# Mutating a nanobody against a DUF4180 domain protein

A largely helical surface that mixes leucine and phenylalanine with serine, glutamine and charged side chains poses a chemical problem: a binder has to cover the nonpolar groups while accommodating polar neighbours that water already serves well. Here that surface belongs to a DUF4180 domain-containing protein from Treponemataceae, and the binder is a nanobody. All structures and binding outcomes below are computed predictions, with no assay behind them.

Target sequence: METREFNIQGIRILEILDEDLILNGPQDLLDIVSDYSIKRIVFRKEQITGDFFDLSTGLAGEILQKASNYKLYIGIVGDFENLESKSLRDFIWESNQTRQIVFKKTVKEVLRAFVK

Starting nanobody: QVQLQESGGGLVQAGGSLRLSCAASGSTSSIFQVGWYRQAPGKLRELVAAIFRSGEIVYADSVKGRFTISRDNAKNTVYLQMNSLKAEDTAVYYCNAWSFISGGVDFYWGQGTQVTVSS

The predicted pose of the binder on its target:
């Protein structure tokens, strides 16, 4: 799997570059963490199943619960400005405030959220 | 901390109705979502219905038109009205809540209430 690793102020962060990877559930996340031994991972929005962004599936909650339980940090890079669901917009806003699961337009913004 | 207590489960014949209740207590002001999940033997736990802080409601496709979620803020209680029950609705039903807190997200689960639909 193609990846890029950052080390910023002693904090290791893994960016997933493989365009064919799709994160379909919490187990896929845990497998990446186990394989690379890195707890801060950056995905592109296109590498996340659309079910994550459909709150009726419950998938967002399942992934957040695993991230919280395992002290994981997830960044999702993409465009989040045209979301129709108010609850999804609120979820993204609240999640960004935690700095644990962040939704940003650029990798650089995710890296800043993870370090500070 | 938030505590969740489910009630209202039981045995019912197919086509019948049950109403589940989830009473929340403790630090309830930070709750973002309250939802009902269910888990049948040998199956993964799945979301059935949820109500968000905004008032928005979502349903799993398998229950749309049969189940209704509602909220009574004065009682800190969320209800799941289950009508036209089918054998495939047999499961343990769990109340779940998420809260955004300083530094993360907290998740709270009830102990579960059994719903059994007999044919």
């Amino acid at each position: 799997m193609e990846t890029r690793e950052f080390n910023i102020q002693g904090i290791r962060i893994l960016e997933i570059l493989d365009e064919d990877l799709i994160l379909n559930g919490p187990q896929d996340l845990l497998d990446i963490v186990s394989d690379y031994s890195i707890k801060r991972i950056v995905f592109r929005k296109e590498q996340i199943t659309g079910d994550f962004f459909d709150l009726s599936t419950g998938l967002a909650g399942e992934i957040l619960q695993k991230a919280s339980n395992y002290k994981l940090y997830i960044g999702i890079v993409g465009d989040f400005e045209n979301l129709e669901s108010k609850s999804l917009r609120d979820f993204i806003w609240e999640s960004n405030q935690t700095r644990q699961i962040v939704f940003k337009k650029t990798v650089k913004e995710v890296l800043r959220a993870f370090v500070k | 901390q938030v505590q969740l207590q489910e009630s209202g489960g039981g045995l019912v014949q197919a086509g019948g109705s049950l109403r589940l209740s989830c009473a929340a207590s403790g630090s309830t002001s930070s709750i973002f979502q309250v939802g009902w999940y269910r888990q049948a033997p040998g199956k993964l736990r799945e979301l059935v219905a949820a109500i968000f802080r905004s008032g928005e409601i979502v349903y799993a496709d398998s229950v749309k038109g049969r189940f209704t979620i509602s909220r009574d803020n004065a009682k800190n209680t969320v209800y799941l009205q289950m009508n036209s029950l089918k054998a495939e609705d047999t499961a343990v039903y769990y109340c779940n809540a998420w809260s955004f807190i300083s530094g993360g997200v907290d998740f709270y689960w009830g102990q579960g209430t059994q719903v059994t639909v007999s044919s």

Numbering is sequential along each chain and follows no antibody scheme. Each candidate mutates the reference, the best nanobody so far, and is compared with it.

## Candidate 1: p.Ser54Asp + p.Phe100Asp

In CDR2, Ser54 touches target Lys86 and hydrogen-bonds to target Ser87, while Phe100 in CDR3 lies against target Phe91, Glu94 and Ser95. With both changed to aspartate, predicted affinity is far lower, and no reliable binding arrangement emerges. Swapping an aromatic contact for a charge near target Glu94 is plausibly costly, but neither mutation is tested alone.

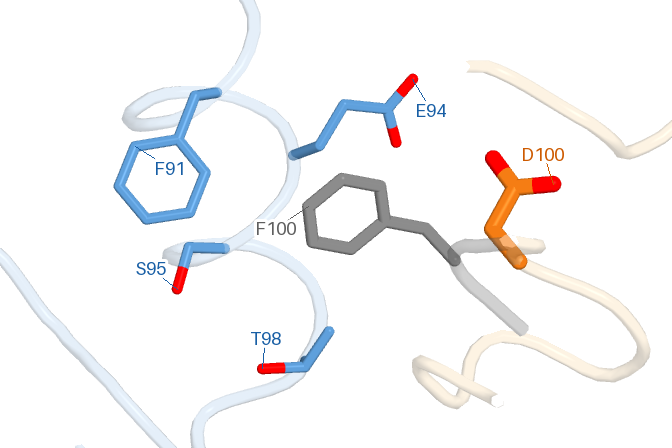
The p.Phe100Asp variant is overlaid on the earlier pose near target Phe91, Glu94, Ser95 and Thr98, with the old side chain gray, the new one orange and target residues blue. Each close-up shows one of several predicted models, with close polar atoms joined by dashes; the description keeps to bonds found in a majority of the models.

## Candidate 2: p.Ser102Arg

Ser102 in CDR3 has no consistent contact with the target. Arginine here leaves predicted affinity about the same. It finds no lasting partner either, so its charge probably stays in solvent.

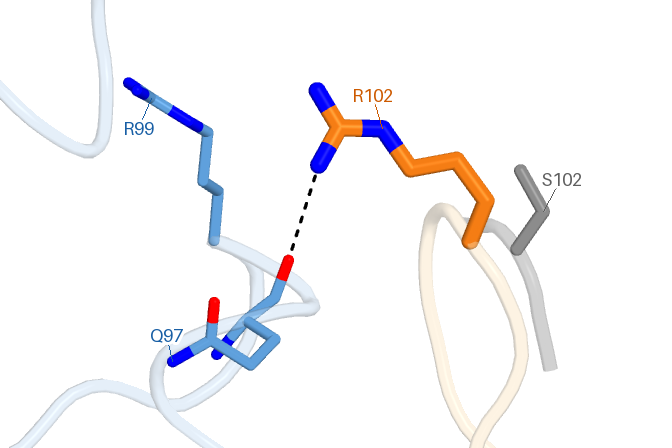
Mutation p.Ser102Arg is shown with target Gln97 and Arg99.

## Candidate 3: p.Glu56Tyr

Glu56 in CDR2 hydrogen-bonds to target Ser85 and Ser87, including the latter's backbone. The tyrosine candidate performs comparably in silico. Its ring rests on target Ser87 without those bonds, and binder Phe52 and Ser54 lose contact with that serine, while the binder's Val105 backbone gains a bond to target Gln100. The glutamate's bonds seem dispensable.

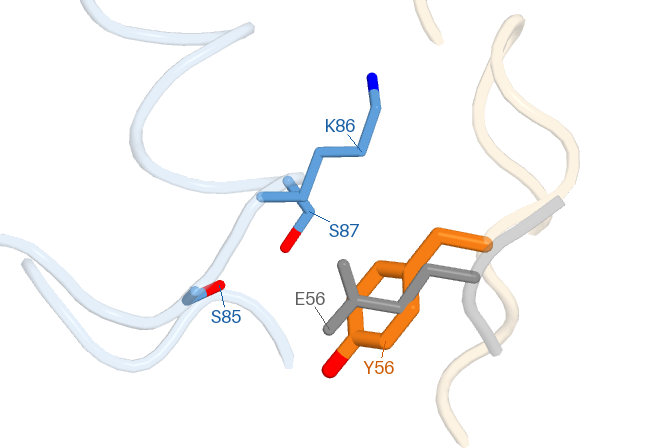
Mutation p.Glu56Tyr appears beside target Ser85, Lys86 and Ser87.

## Candidate 4: p.Ile101Thr

Ile101 in CDR3 only grazes target Thr98. With threonine, the modelled interface is about as good as before. The contact stays marginal, which may explain the tolerance. Elsewhere, binder Trp98 reaches target Ala60 and binder Trp109 hydrogen-bonds to target Gln65, while binder Glu56 lets go of target Ser85.

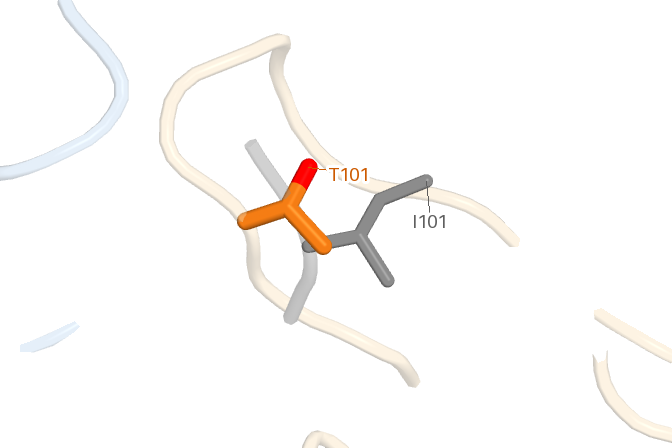
Mutation p.Ile101Thr has no target residue close enough to draw.

## Candidate 5: p.Gly103Ser

Gly103 in CDR3 sits at the fringe of target Thr98 and Gln100. Predicted affinity holds steady with serine. The same faint contacts persist, suggesting room for a small side chain but little for it to do.

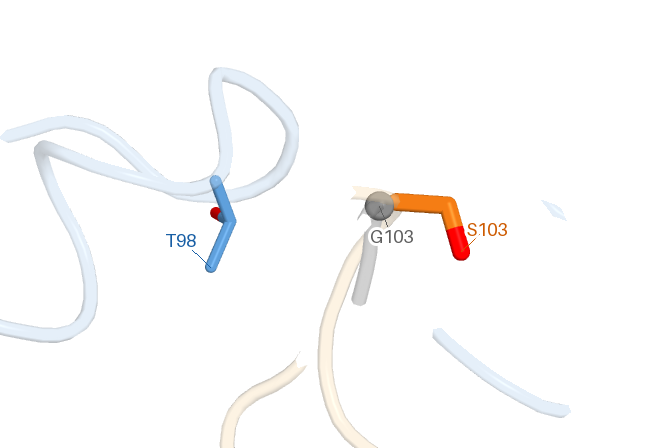
Mutation p.Gly103Ser is shown near target Thr98.

## Candidate 6: p.Phe107Pro

Phe107 in CDR3 covers Leu64 and Gln65 on a target helix. The proline candidate underperforms badly in silico, and its placement on the target is uncertain. Proline has less reach, lacks a backbone NH and restricts the chain, so it may both uncover the leucine and distort CDR3.

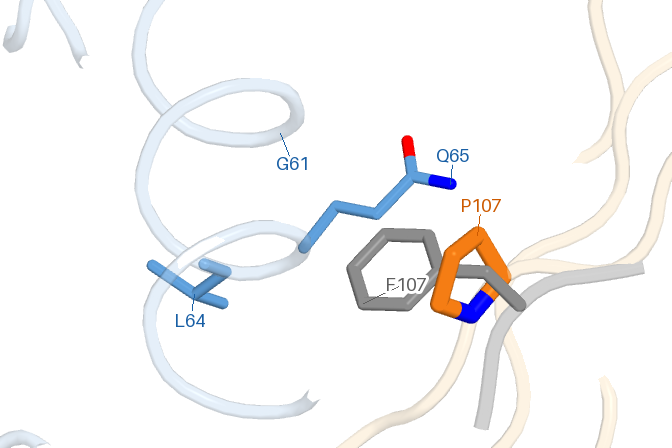
The p.Phe107Pro variant is overlaid on the earlier pose beside target Gly61, Leu64 and Gln65.

## Candidate 7: p.Ile101Gln

Glutamine replaces Ile101, the CDR3 residue that skims target Thr98. Predicted binding is essentially unchanged. Glutamine is just as peripheral, and binder Trp109 again bonds to target Gln65. Hydrophobicity seems to matter little at this exposed edge.

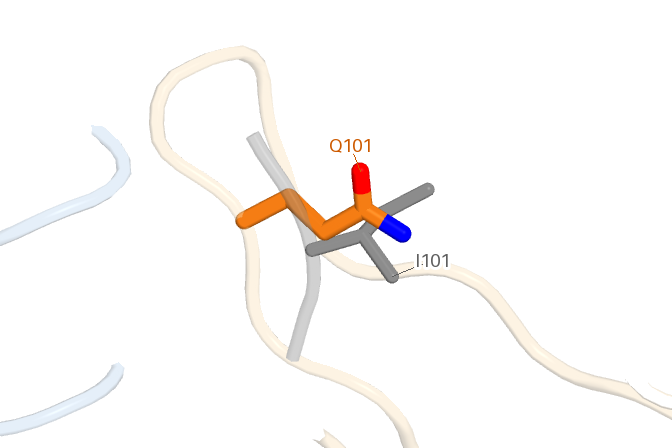
Mutation p.Ile101Gln is shown with no target residue in drawing range.

## Candidate 8: p.Phe107Ile

Isoleucine takes the place of the Phe107 ring, which rests on target Leu64 and Gln65. Predicted affinity increases, and this candidate becomes the reference. Ile107 keeps both contacts, and hydrogen bonds appear from the binder's Gly103 backbone to the target's Thr98 backbone, from the binder's Val105 backbone to target Gln100, and from binder Trp109 to target Gln65. A compact, branched hydrophobe may let CDR3 settle closer while still covering the leucine.

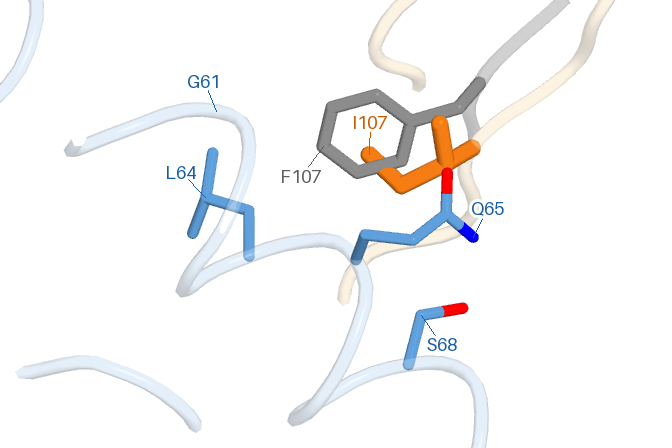
Mutation p.Phe107Ile faces target Gly61, Leu64, Gln65 and Ser68.

## Candidate 9: p.Glu56Asp

In the reference, Glu56 of CDR2 hydrogen-bonds to target Ser87 and its backbone. Shortening it to aspartate makes no clear difference to predicted affinity. Asp56 keeps those bonds and forms a salt bridge with target Lys86, but also comes close to target Asp90. Attraction and repulsion may roughly cancel.

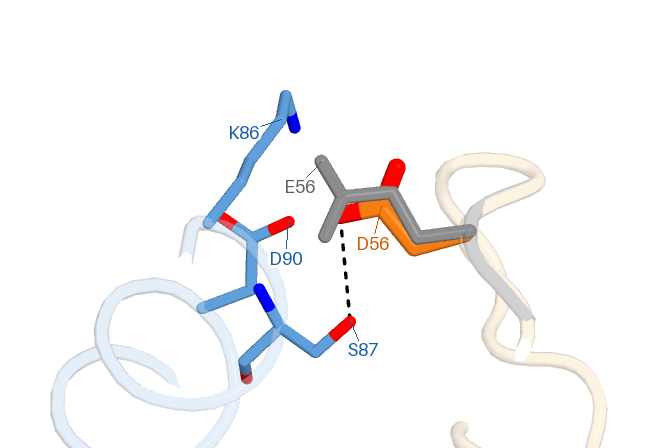
Mutation p.Glu56Asp is shown with target Lys86, Ser87 and Asp90.

## Candidate 10: p.Tyr59Phe + p.Ile101Thr

Tyr59 in CDR2 brushes target Ser56, and Ile101 in CDR3 brushes target Gln97 and Thr98. The double mutant is predicted to bind better, and both mutations enter the reference. The new residues stay peripheral, and the backbone bond from binder Gly103 to target Thr98 disappears, so the contacts do not explain the gain. Threonine alone was neutral on an earlier reference, which is not enough to credit phenylalanine.

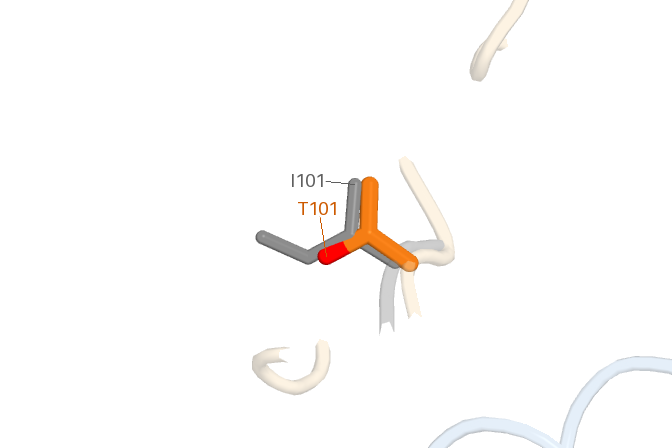
Mutation p.Ile101Thr is shown without target residues, none being near enough.

## Candidate 11: p.Val105Asp

Val105 in CDR3 nestles against target Leu64 and Thr98, its backbone hydrogen-bonded to target Ser68 and Gln100. With aspartate, the modelled interface deteriorates sharply. Asp105 gains a hydrogen bond to target Thr98 but loses the leucine contact and the Gln100 bond. That new bond probably cannot repay the cost of drawing a carboxylate out of water into a partly nonpolar site.

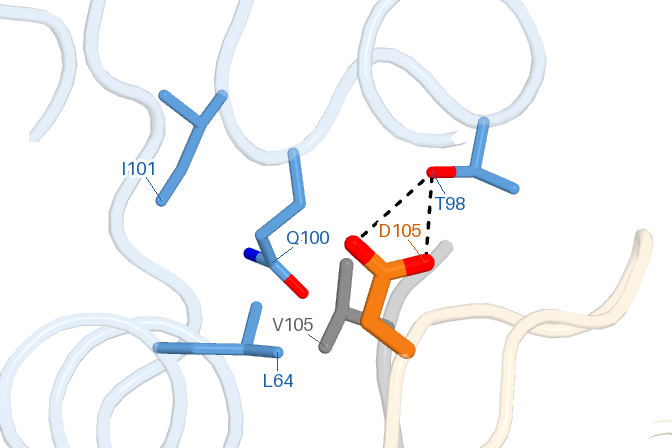
Mutation p.Val105Asp sits among target Leu64, Thr98, Gln100 and Ile101.

## Candidate 12: p.Phe32Asn + p.Phe59Tyr

Phe32 in CDR1 spans target Asp90, Phe91 and Glu94, while Phe59 in CDR2 has only a glancing contact with target Ser56. This pair is predicted to bind much worse. Asn32 hydrogen-bonds to target Glu94 but leaves the other two residues, and Tyr59 stays marginal. Binder Ser54 gains a bond to target Asp90, and binder Val58 reaches target Leu55. Lost nonpolar contact could contribute, but so could undoing part of candidate 10.

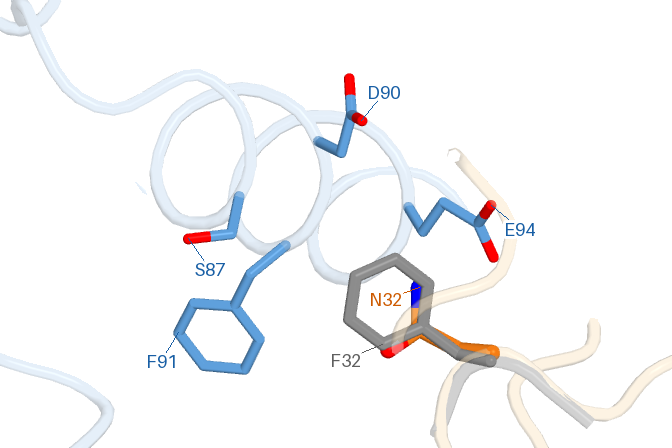
Mutation p.Phe32Asn is shown with target Ser87, Asp90, Phe91 and Glu94.

## Candidate 13: p.Glu56Gly

Glu56 in CDR2 now leans on target Lys86 and Ser87 and hydrogen-bonds to the serine. The glycine candidate outperforms the reference in silico and replaces it. Gly56 hardly reaches the serine, while binder Ser54 bonds to target Asp90 and binder Val58 meets target Leu55. Since tyrosine and aspartate brought no gain, removing the side chain may help by letting CDR2 reseat. Both new contacts also arose in candidate 12, so they do not guarantee a benefit.

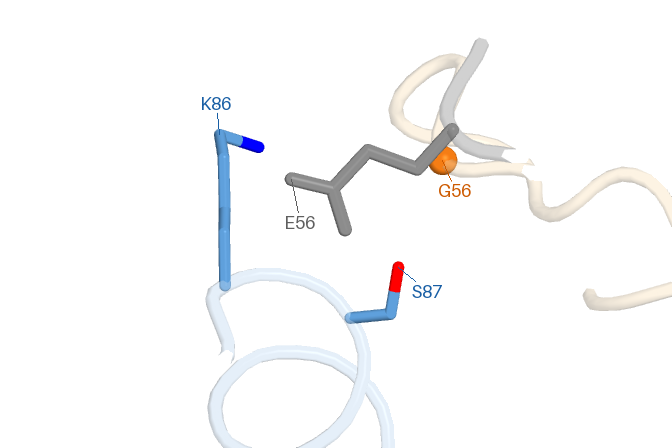
Mutation p.Glu56Gly appears next to target Lys86 and Ser87.

## Candidate 14: p.Val105Leu

Leucine adds a carbon at Val105, the CDR3 residue lodged against target Leu64 and Thr98. Predicted affinity decreases steeply. Leu105 preserves both backbone hydrogen bonds and the leucine contact, but lies against target Ser68 instead of Thr98. Taken with the aspartate result, this suggests a site that selects for valine's shape as well as its nonpolar character.

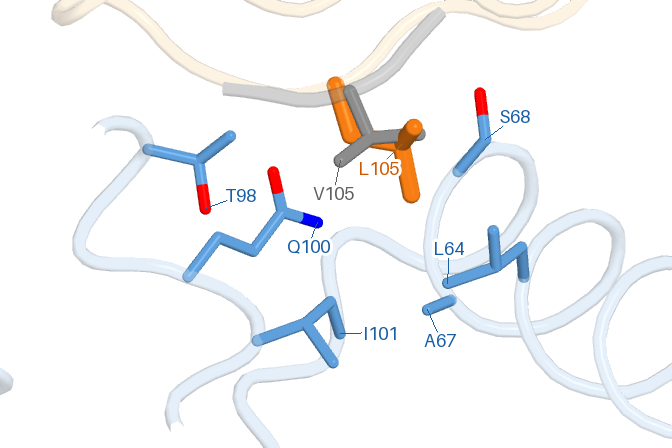
Mutation p.Val105Leu is surrounded by target Leu64, Ala67, Ser68, Thr98, Gln100 and Ile101.

## Candidate 15: p.Ile57Phe

Ile57 in CDR2 makes only slight contact with target Ser87. Phenylalanine leaves the modelled interface neither better nor worse. The ring is equally remote, so its extra surface probably goes unused.

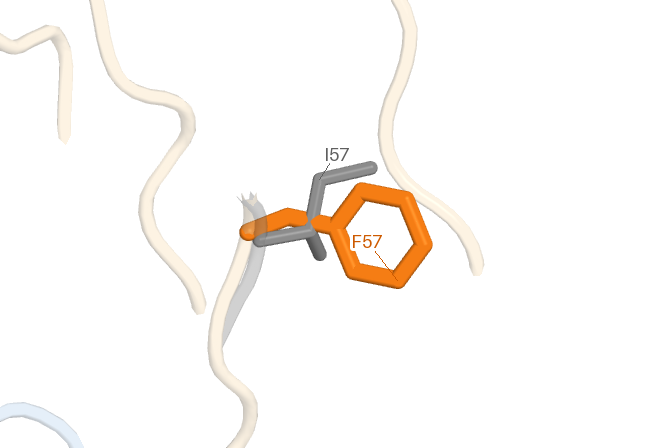
Mutation p.Ile57Phe has no target residue near enough to be shown.

## Candidate 16: p.Phe32Leu

Phe32 of CDR1 lies across target Asp90, Phe91 and Glu94. With leucine, predicted affinity stays level. Leu32 gives up the aspartate but retains the other two contacts, so an aromatic ring appears unnecessary here.

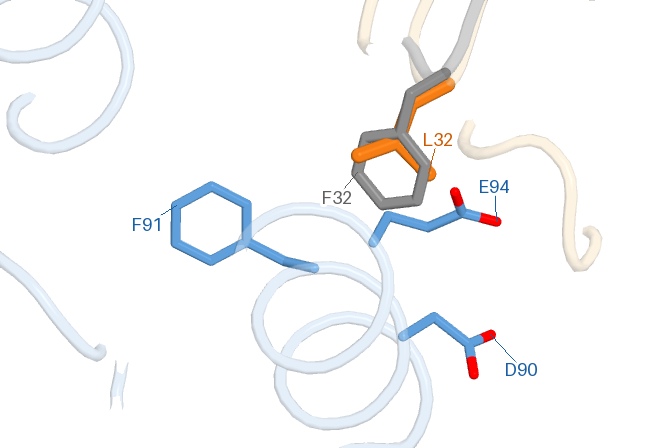
Mutation p.Phe32Leu faces target Asp90, Phe91 and Glu94.

## Candidate 17: p.Ile107Phe

Ile107 in CDR3, seated on target Leu64 and Gln65, reverts to the starting residue. Predicted affinity is much lower. The ring keeps both contacts and adds target Gly61, but binder Trp98 and Val105 lose their hold on target Leu64. In line with candidate 8, the bulkier residue seems to crowd its neighbours away from the leucine.

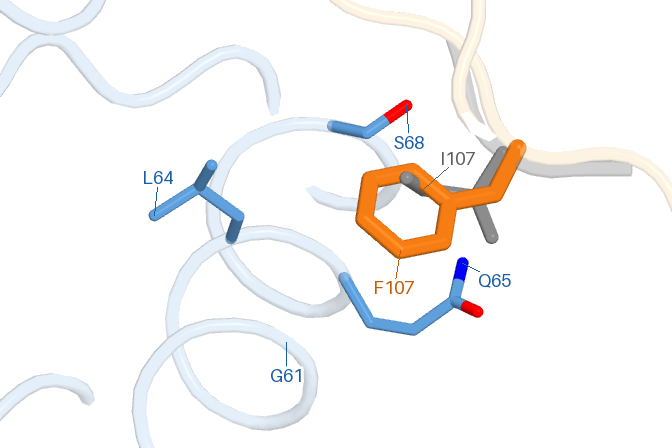
Mutation p.Ile107Phe is shown with target Gly61, Leu64, Gln65 and Ser68.

## Candidate 18: p.Ser102Leu

Ser102 in CDR3 now skirts target Gln97 and Thr98. The leucine candidate matches the reference in silico. Its contacts are just as faint and, as with arginine, the side chain probably remains mostly in solvent.

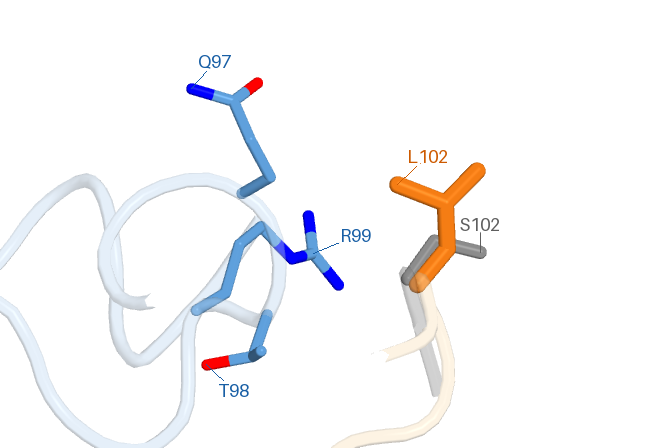
Mutation p.Ser102Leu lies near target Gln97, Thr98 and Arg99.

## Candidate 19: p.Phe32Pro

Proline replaces Phe32, the CDR1 contact with target Asp90, Phe91 and Glu94. Predicted binding is about the same. Pro32 keeps only the glutamate, but binder Phe52 takes up the other two, which may compensate. Binder Ser54 trades its bond to target Asp90 for a backbone bond to target Lys86, and binder Phe100 loses contact with target Phe91.

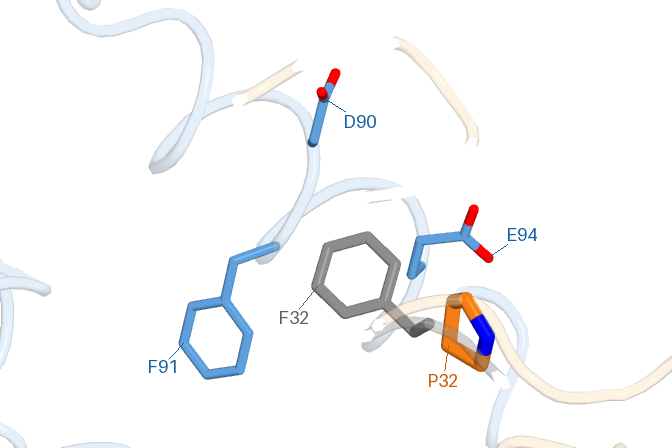
Mutation p.Phe32Pro appears beside target Asp90, Phe91 and Glu94.

## The final design

Candidate 13 is the best overall, carrying p.Glu56Gly + p.Tyr59Phe + p.Ile101Thr + p.Phe107Ile. It is predicted to bind far better than the starting nanobody, with a confidently modelled interface.

Final nanobody: QVQLQESGGGLVQAGGSLRLSCAASGSTSSIFQVGWYRQAPGKLRELVAAIFRSGGIVFADSVKGRFTISRDNAKNTVYLQMNSLKAEDTAVYYCNAWSFTSGGVDIYWGQGTQVTVSS

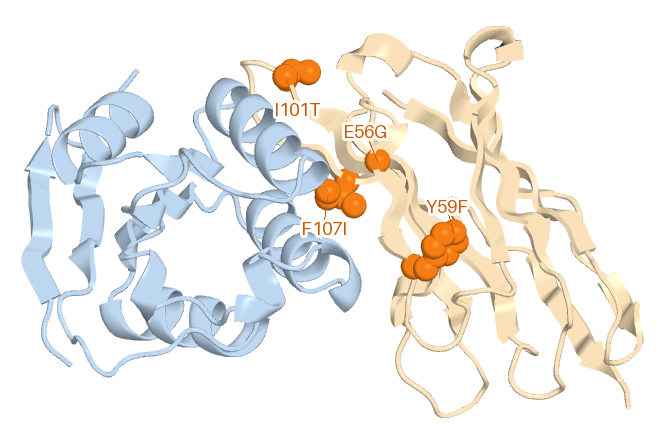
The final complex shows the target in pale blue, the binder in pale orange and the side chains that differ from the start as orange spheres.

## What this target wants from a binder

The predictions favor well-fitted nonpolar side chains over target Leu64 and Phe91. Binder Trp98 and Phe100 touch both, though neither is mutated alone. Beside the leucine, binder position 105 favors valine, with its backbone bonded to target Ser68 and Gln100, and position 107 favors isoleucine. Binder position 32 accepts phenylalanine, leucine or proline.

Around this core, binder Leu47, Phe52 and Val58 cover the target's Leu55 to Gly58 stretch. Binder Arg53 forms a salt bridge with target Glu94, and binder Ser54 and Trp109 hydrogen-bond to target Asp90 and Gln65, although their individual worth is untested. Glycine is favored at binder position 56, and Phe59 with Thr101 as a pair. Single changes at peripheral binder positions 57 and 101 to 103 make little predicted difference.

The predictions disfavor aspartate or leucine at binder position 105, proline or phenylalanine at 107, and the pairs Asp54 with Asp100 and Asn32 with Tyr59. At this site, a close fit around target Leu64 appears to count for more than added bulk or an extra polar bond.